Antibody variants against a cyanobacterial rhodanese domain

The target is the rhodanese domain of a putative thiosulfate sulfurtransferase from Synechococcus elongatus: NNKQLKILDVRTNPLAYIEGHLPGAVNIADAAYRGPNGFLPVQIWDPEKLASLFGRAGVSNNDTVLVYSDGNDVLGATLVAYLLERSGVQNIAVLDGGYKGYKDAGLPVTK

The starting binder is an antibody Fv: VH: QVQLVQSGAEVKKPGASVKVSCKASGYTDDYTFIHWVRQAPGQGLEWMGYIIILLRFSKYNEKFKGKATMTSDTSASTAYMELSSLRSDDTAVYYCARPERPADAFAYWGQGTTVTVSS VL: DIVMTQSPSTLSASVGDRVTITCKASQSINDNVAWYQQKPGKAPKLLISDASTLESGVPSRFSGSGSGTEFTLTISSLQPDDFATYFCQQNYGNPFTFGQGTKLEIK

Structure prediction before any mutation:
């Protein structure tokens, strides 16, 4: 059992992650779970494919996973949280206020 | 050696607030999760929620939303829990606790902080 | 919320007895159960994690078993130091709920 904290930065702009992110966060690019036209492919709803996607990002089902996007982005963090749930992750949380709220609170960021 | 040291006992009147601290020391890695657990006199243990000190990120047991506010001071490795609008049934011992790993059993416990609410 | 139902609420026993305390989860939680011992005026002490893993420094007379929905804590030969209150807790999912406790008293 891993039981680690995994922090997923799901902001769609990869420059945002490079310019600053929560310590230890891993960026999951929008393209990793969307099709060429921005649509969610039908196969992304397959739990095994989702597990493989998140497994490549280092996520295990017993981890605590904290997901964040820019702010109150409904299409970002909450979508990924749902996909994590479908993949079998037991403990999922979304950072209210996203990166902006975190940074505005004066909390540590890294590049 | 991992240690959790809590602030001292508090006596408060109804309607007041109280802020309990939990200083974590001796940890060697990643993120420190501090859980808060309540025990009313002669009663069992109730999980209140946790905070990740570094991120100041809190997850609450829904029962205690609006009653408890968890914050942290990252530079002091200290978690805080504030209880607002105190009532006599908030009288309890409040423990902080830490698992070895996230979502694991609570291997380390603070000594407890007794909060007494009386008129 | 996952409800942890602990039985019995009170258990009277003598030194040397074998005692068993049961905890039942309202849904399957695999092996995500911890057991704690608490003496009056003291913080709880972790005895068992992951249903059956004995914590370092805990006497071998303590053991845990179970998976899914039913879990037991067993003390094979009760010692005077073992009279205390025992709690189970699930750490499968939030909120991380406790059983209501079992007070183990001297007969």
């Amino acid at each position: 059992n891993n039981k680690q904290l995994k922090i997923l930065d799901v902001r769609t702009n990869p420059l945002a992650y490079i310019e600053g992110h929560l310590p230890g966060a891993v960026n999951i690019a929008d393209a990793a779970y969307r099709g060429p036209n921005g649509f969610l492919p039908v196969q992304i709803w397959d739990p095994e494919k989702l597990a493989s996607l998140f497994g490549r990002a280092g996520v295990s089902n017993n981890d605590t996973v904290l997901v964040y996007s820019d702010g109150n982005d409904v299409l970002g963090a909450t979508l990924v949280a749902y996909l994590l749930e479908r993949s079998g992750v037991q403990n999922i949380a979304v950072l209210d206020g996203g990166y902006k709220g975190y940074k505005d609170a004066g909390l540590p960021v890294t590049k | 050696q991992v240690q959790l040291v809590q602030s001292g006992a508090e006596v408060k009147k109804p309607g007041a607030s109280v802020k309990v601290s939990c200083k974590a020391s001796g940890y060697t890695d990643d993120y420190t999760f501090i859980h808060w657990v309540r025990q009313a006199p002669g009663q069992g243990l109730e999980w209140m929620g946790y905070i990740i000190i570094l991120l100041r990120f809190s997850k609450y047991n829904e029962k205690f939303k609006g009653k408890a506010t968890m914050t942290s001071d990252t530079s002091a490795s200290t978690a805080y829990m504030e209880l607002s609008s105190l009532r006599s049934d908030d009288t309890a011992v409040y423990y902080c606790a830490r698992p070895e790993r996230p979502a694991d059993a609570f291997a380390y416990w603070g000594q407890g902080t007794t909060v007494t609410v009386s008129s | 919320d996952i409800v942890m139902t602990q039985s019995p609420s009170t258990l009277s026993a003598s030194v040397g007895d074998r005692v068993t305390i049961t905890c039942k989860a309202s849904q399957s939680i695999n092996d995500n159960v911890a057991w704690y011992q608490q003496k009056p005026g003291k913080a709880p002490k972790l005895l068992i994690s992951d249903a059956s893993t004995l914590e370092s420094g805990v006497p071998s007379r303590f053991s845990g078993s179970g998976s899914g929905t039913e879990f037991t804590l067993t003390i094979s030969s009760l010692q005077p130091d073992d009279f205390a209150t025992y709690f189970c807790q699930q750490n499968y999912g939030n909120p991380f709920t406790f059983g209501q406790g079992t007070k183990l008293e001297i007969k």

Binder residues carry the prefix H: for the heavy chain or L: for the light chain, and target residues have none. Numbering runs sequentially along each chain. All structures and binding outcomes here come from computation, not experiment.

The site has a hydrophobic stretch, where strand residues Leu5, Ile7, Leu66 and Ala93 are joined by Leu95, Tyr102, Leu107 and Pro108. Its polar part includes Lys3, Gln4, Asn62, Thr64, Gln90 and Asn91. Each design is made from the best one so far, called the template, and compared with it.

Design 1 is H:p.Ile52Leu + L:p.Asn94Pro. H:Ile52 in CDR-H2 rests against Leu5, while L:Asn94 in CDR-L3 grazes Asn91. Computed binding goes down sharply, and the starting Fv remains the template. No reliable bound structure emerges. Leucine's different branching may fit Leu5 badly, or proline may distort the light-chain loop, but the two effects cannot be separated.

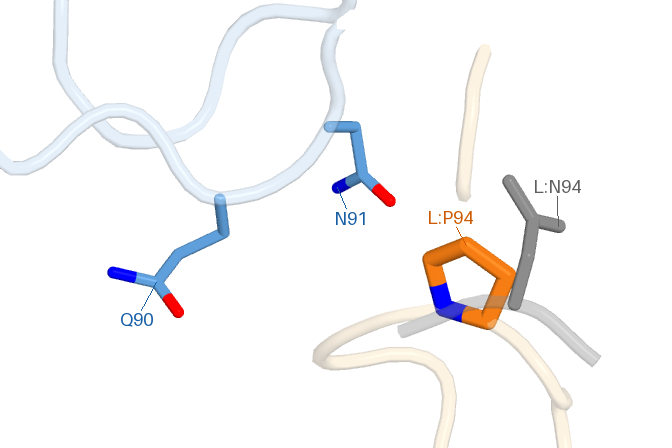
L:p.Asn94Pro near Gln90 and Asn91, with the old side chain in gray, the new one in orange and target residues in blue. In every panel, a dashed line is a polar contact in that particular model; some don't hold up in repeat predictions, and the text doesn't count them.

Design 2 is H:p.Ala103Tyr + L:p.Gly93Val. H:Ala103 in CDR-H3 lightly touches Lys3, Thr64 and Asn91, and L:Gly93 in CDR-L3 just reaches Asn91. The pair is predicted to bind far worse and is dropped. Its placement on the target is uncertain. A tyrosine ring may be too large for the space, or branched valine may strain a backbone that suited glycine.

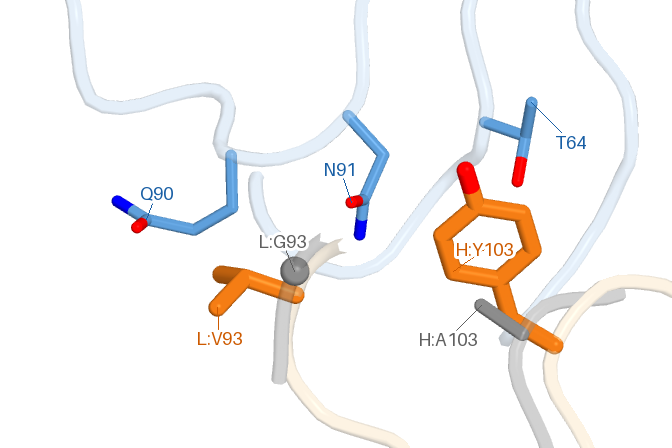
H:p.Ala103Tyr + L:p.Gly93Val beside Thr64, Gln90 and Asn91.

Design 3, H:p.Leu54Val + H:p.Pro102Ala, trims two side chains. H:Leu54 in CDR-H2 lies against Pro108, and H:Pro102 in CDR-H3 against Gln4 and Leu5. This is a much poorer predicted binder, so the template stands. There are no dependable new contacts to inspect. Losing proline could cost both packing and loop rigidity, though the valine may contribute too.

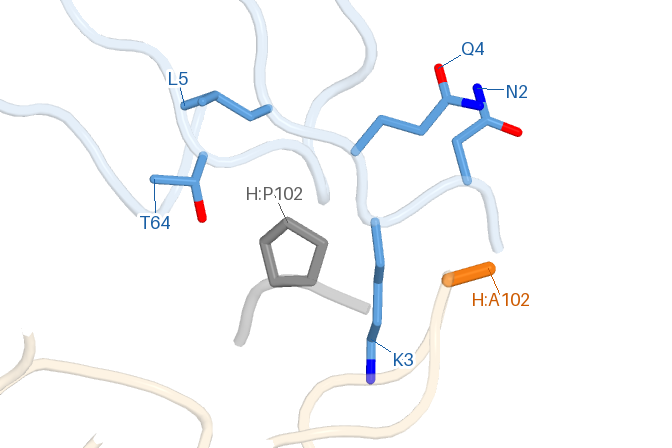
H:p.Pro102Ala laid onto the template's pose, near Lys3, Gln4, Leu5 and Thr64.

Design 4 makes one mutation in CDR-L2, L:p.Asp50Ser, where the aspartate forms a salt bridge with Lys3. The change is predicted to be harmful and is not kept. The complex cannot be modelled with confidence, but the likely cost is the charge, since neutral serine cannot form an ion pair with lysine.

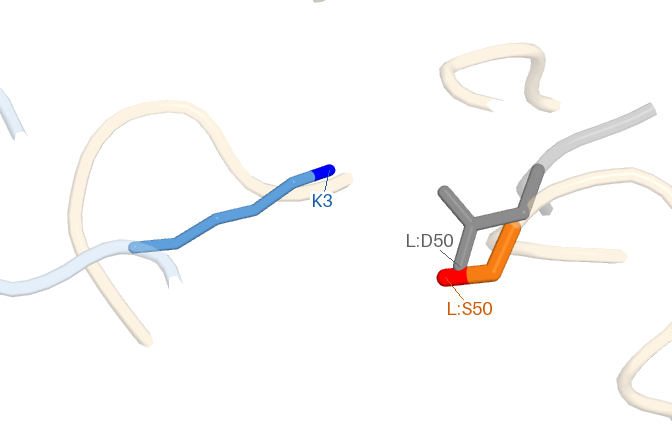
L:p.Asp50Ser next to Lys3.

Design 5, H:p.Ile52Met, changes only the CDR-H2 isoleucine that contacts Leu5. Computed binding falls steeply, leaving the template as it is. No convincing binding mode is found. Methionine is also hydrophobic, which suggests that the position needs isoleucine's compact, branched shape as well as its oily character.

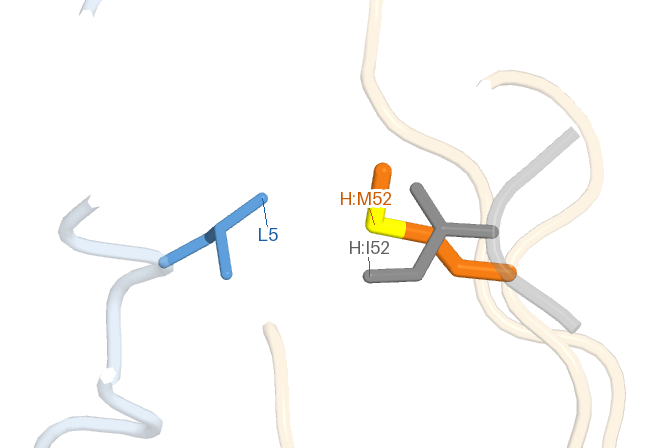
H:p.Ile52Met next to Leu5.

Design 6 is L:p.Asn32His, at a CDR-L1 asparagine in marginal contact with Lys3. It is predicted to bind worse and is set aside. Its bound geometry is unresolved. Histidine is bulkier and offers no negative charge, so it plausibly makes an awkward neighbor for the lysine.

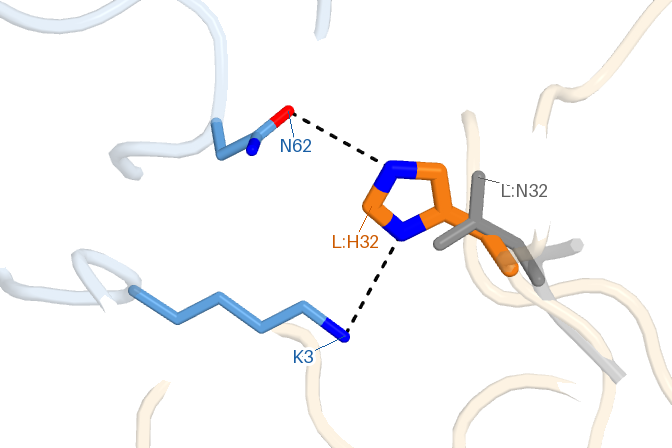
L:p.Asn32His with Lys3 and Asn62.

Design 7, H:p.Arg101Gly, replaces a CDR-H3 arginine that hydrogen-bonds to the backbone of Asn1. The result is a far poorer predicted binder, and the arginine stays. Although the model gives no trustworthy structure, glycine cannot supply that side-chain bond, and it may also loosen the loop that presents H:Pro102.

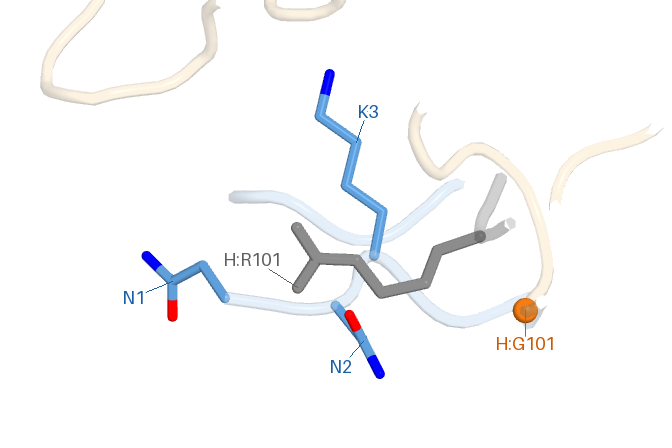
H:p.Arg101Gly near Asn1, Asn2 and Lys3.

Design 8 is H:p.Ala103Asn + L:p.Asn32Asp. Both old residues only brush Lys3, and the alanine also skims Thr64 and Asn91. Computed binding goes up, and this design becomes the template. H:Asn103 hydrogen-bonds to Thr64 and the backbone of Asn62, while L:Asp32 gives Lys3 a second salt bridge. Elsewhere, H:Lys59 gains a hydrogen bond to the backbone of Ile92. Both mutations seem to turn loose contacts into specific polar ones, but neither can be credited alone.

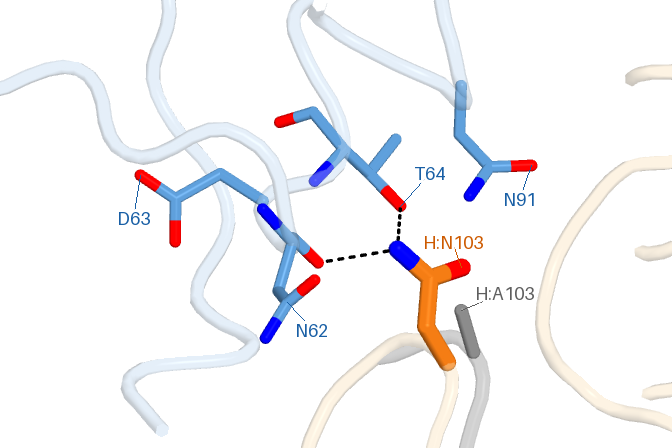
H:p.Ala103Asn among Asn62, Asp63, Thr64 and Asn91.

Design 9 is L:p.Tyr92Lys in CDR-L3. In the template, this tyrosine lies against Gln90 and hydrogen-bonds to it, while its backbone bonds to Asn91. The variant is predicted to bind worse, so tyrosine is retained. Lysine keeps the packing and the backbone bond, but the hydrogen bond to Gln90 disappears, as does the one from H:Lys59 to Ile92. The rigid ring and its hydroxyl probably steady this part of the interface better than a flexible chain does.

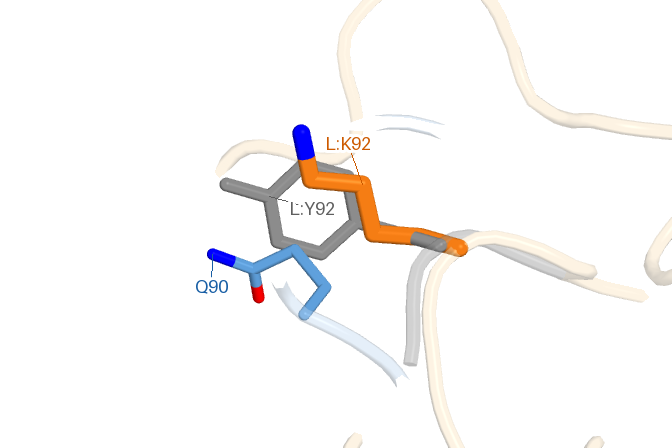
L:p.Tyr92Lys beside Gln90.

Design 10 is H:p.Leu55Asn + H:p.Arg101Tyr. H:Leu55 in CDR-H2 sits against the helix residue Tyr102, and H:Arg101 bonds to the Asn1 backbone. Together the mutations are predicted to be very harmful, and neither is carried forward. The Fv finds no well-defined position on the target. A polar amide may suit the hydrophobic stretch poorly, tyrosine may fail to stand in for arginine, or both.

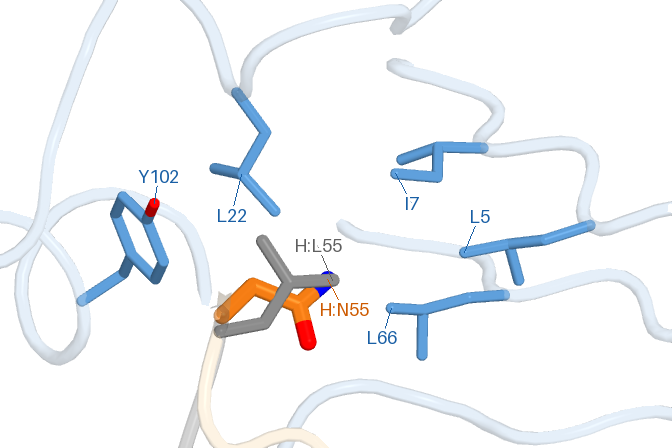
H:p.Leu55Asn laid onto the template's pose, with Leu5, Ile7, Leu22, Leu66 and Tyr102.

Design 11, H:p.Leu54Glu, puts a charge in place of the leucine that contacts Pro108. It is predicted to be harmless but brings no clear gain, so the template is unchanged. Glutamate only grazes Leu107. Meanwhile, H:Asp104 settles against Lys3, and H:Arg101 brings its own positive charge close to that lysine. The Pro108 contact appears dispensable, perhaps because a side chain here can turn toward solvent.

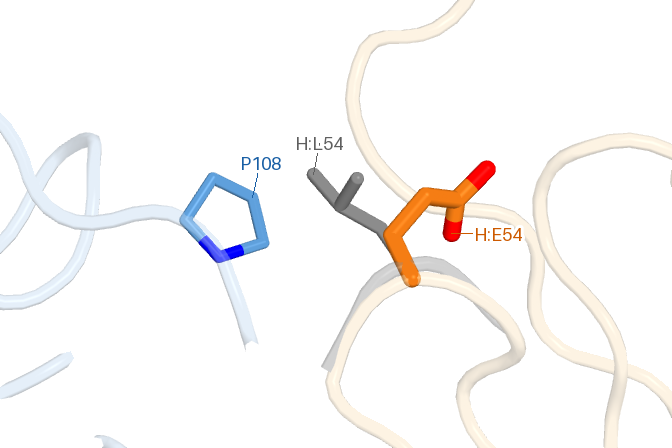
H:p.Leu54Glu next to Pro108.

Design 12 is H:p.Tyr31Glu + H:p.Phe57Tyr. H:Tyr31 in CDR-H1 covers Leu5 and Ile7 and hydrogen-bonds to the backbone of Pro23. H:Phe57 in CDR-H2 nestles against Leu66, Ala93 and Leu95. Computed binding drops a long way, and both mutations are discarded. The new contacts cannot be assigned reliably. Each change brings a polar group to a nonpolar surface, where shedding water is costly, so either could be responsible.

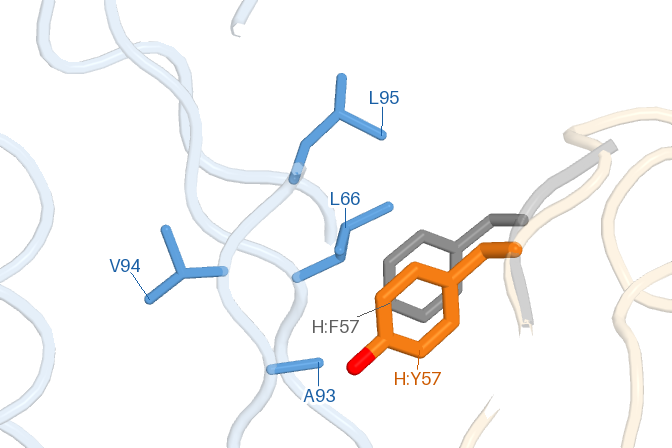
H:p.Phe57Tyr with Leu66, Ala93, Val94 and Leu95.

Design 13, L:p.Gly93Lys, adds a long side chain at the CDR-L3 glycine that skims Asn91. It is a better predicted binder and becomes the template, with both mutations from design 8 still in place. The lysine makes only glancing contact with Gln90 and Asn91, and L:Asn94 loses a hydrogen bond to Asn91, although its backbone still makes one. These contacts do not explain the improvement.

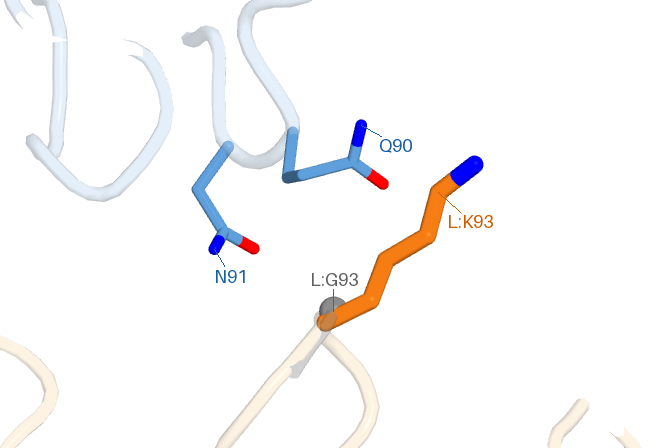
L:p.Gly93Lys near Gln90 and Asn91.

Design 14, H:p.Phe57Lys, replaces the ring that meets Leu66, Ala93 and Leu95. The variant is predicted to bind much worse, and phenylalanine stays. Lysine forms a salt bridge with Asp96 and a hydrogen bond to the backbone of Val94, but the ring's packing is gone. So is the packing of H:Ile52 with Leu5, H:Arg56 with Leu107 and H:Asn103 with Lys3, while H:Asp104 and the positively charged H:Arg101 close in on Lys3. The new polar bonds apparently cannot repay the loss of hydrophobic contact.

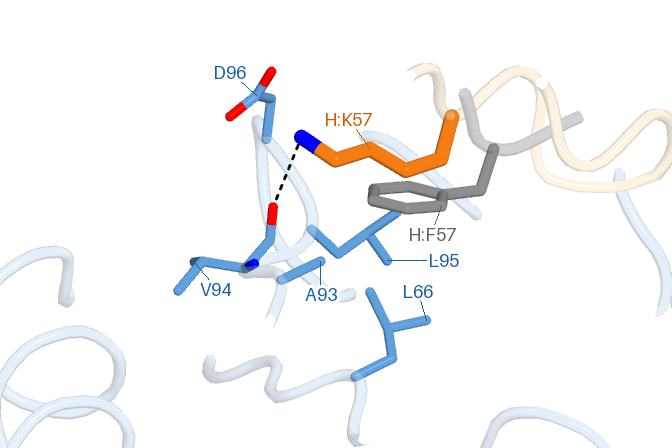
H:p.Phe57Lys with Leu66, Ala93, Val94, Leu95 and Asp96.

Design 15 is H:p.Leu54Trp + H:p.Asn103Pro. H:Leu54 contacts Pro108, while H:Asn103 leans on Lys3 and hydrogen-bonds to Thr64 and the Asn62 backbone. Computed binding goes down heavily, and the template holds. The modelled complex is too uncertain to read. Proline cannot make asparagine's hydrogen bonds and may bend CDR-H3, though a clash from the large tryptophan is also possible.

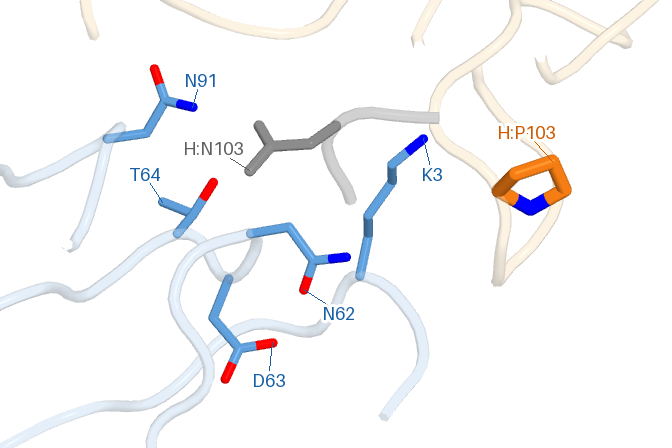
H:p.Asn103Pro laid onto the template's pose, near Lys3, Asn62, Thr64 and Asn91.

The best of the series is design 13, which carries H:p.Ala103Asn + L:p.Asn32Asp + L:p.Gly93Lys. It is predicted to bind far better than the starting Fv, and its interface is modelled with confidence.

Its sequence is: VH: QVQLVQSGAEVKKPGASVKVSCKASGYTDDYTFIHWVRQAPGQGLEWMGYIIILLRFSKYNEKFKGKATMTSDTSASTAYMELSSLRSDDTAVYYCARPERPNDAFAYWGQGTTVTVSS VL: DIVMTQSPSTLSASVGDRVTITCKASQSINDDVAWYQQKPGKAPKLLISDASTLESGVPSRFSGSGSGTEFTLTISSLQPDDFATYFCQQNYKNPFTFGQGTKLEIK

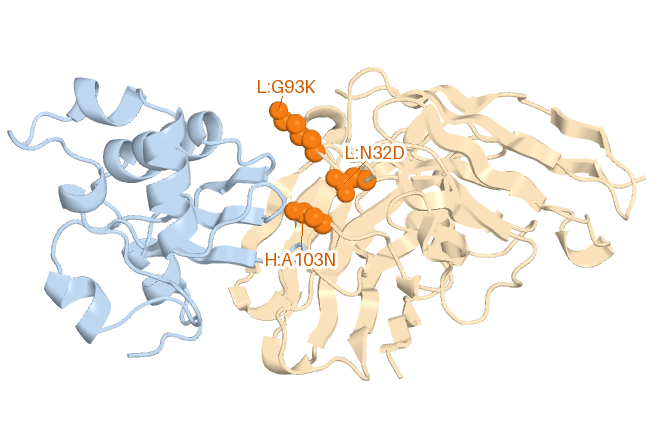
The whole final complex, with the target in pale blue, the binder in pale orange and side chains that differ from the start as orange spheres.

Against this target, the predictions favor well-fitted nonpolar side chains over the hydrophobic stretch. H:Phe57 covers Leu66, Ala93 and Leu95, while H:Tyr31, H:Phe33, H:Ile52 and H:Pro102 gather around Leu5, and H:Leu55 meets Tyr102. Single mutations support the aromatic ring of H:Phe57 and the branched shape of H:Ile52. The case for the others rests on paired mutations or modelled contacts alone.

In the polar part, they favor two carboxylates for Lys3, from L:Asp32 and L:Asp50, and a small amide, H:Asn103, for Asn62 and Thr64. They also prefer L:Tyr92 against Gln90, H:Arg101 in CDR-H3 and, for unclear reasons, L:Lys93.

The changes to avoid, by these predictions, are a positive charge in place of H:Phe57, a reshaped H:Ile52, glycine in place of H:Arg101, and a histidine at L:32 or a lost acid beside Lys3. H:Leu54 offers some freedom, accepting glutamate with little change in computed binding.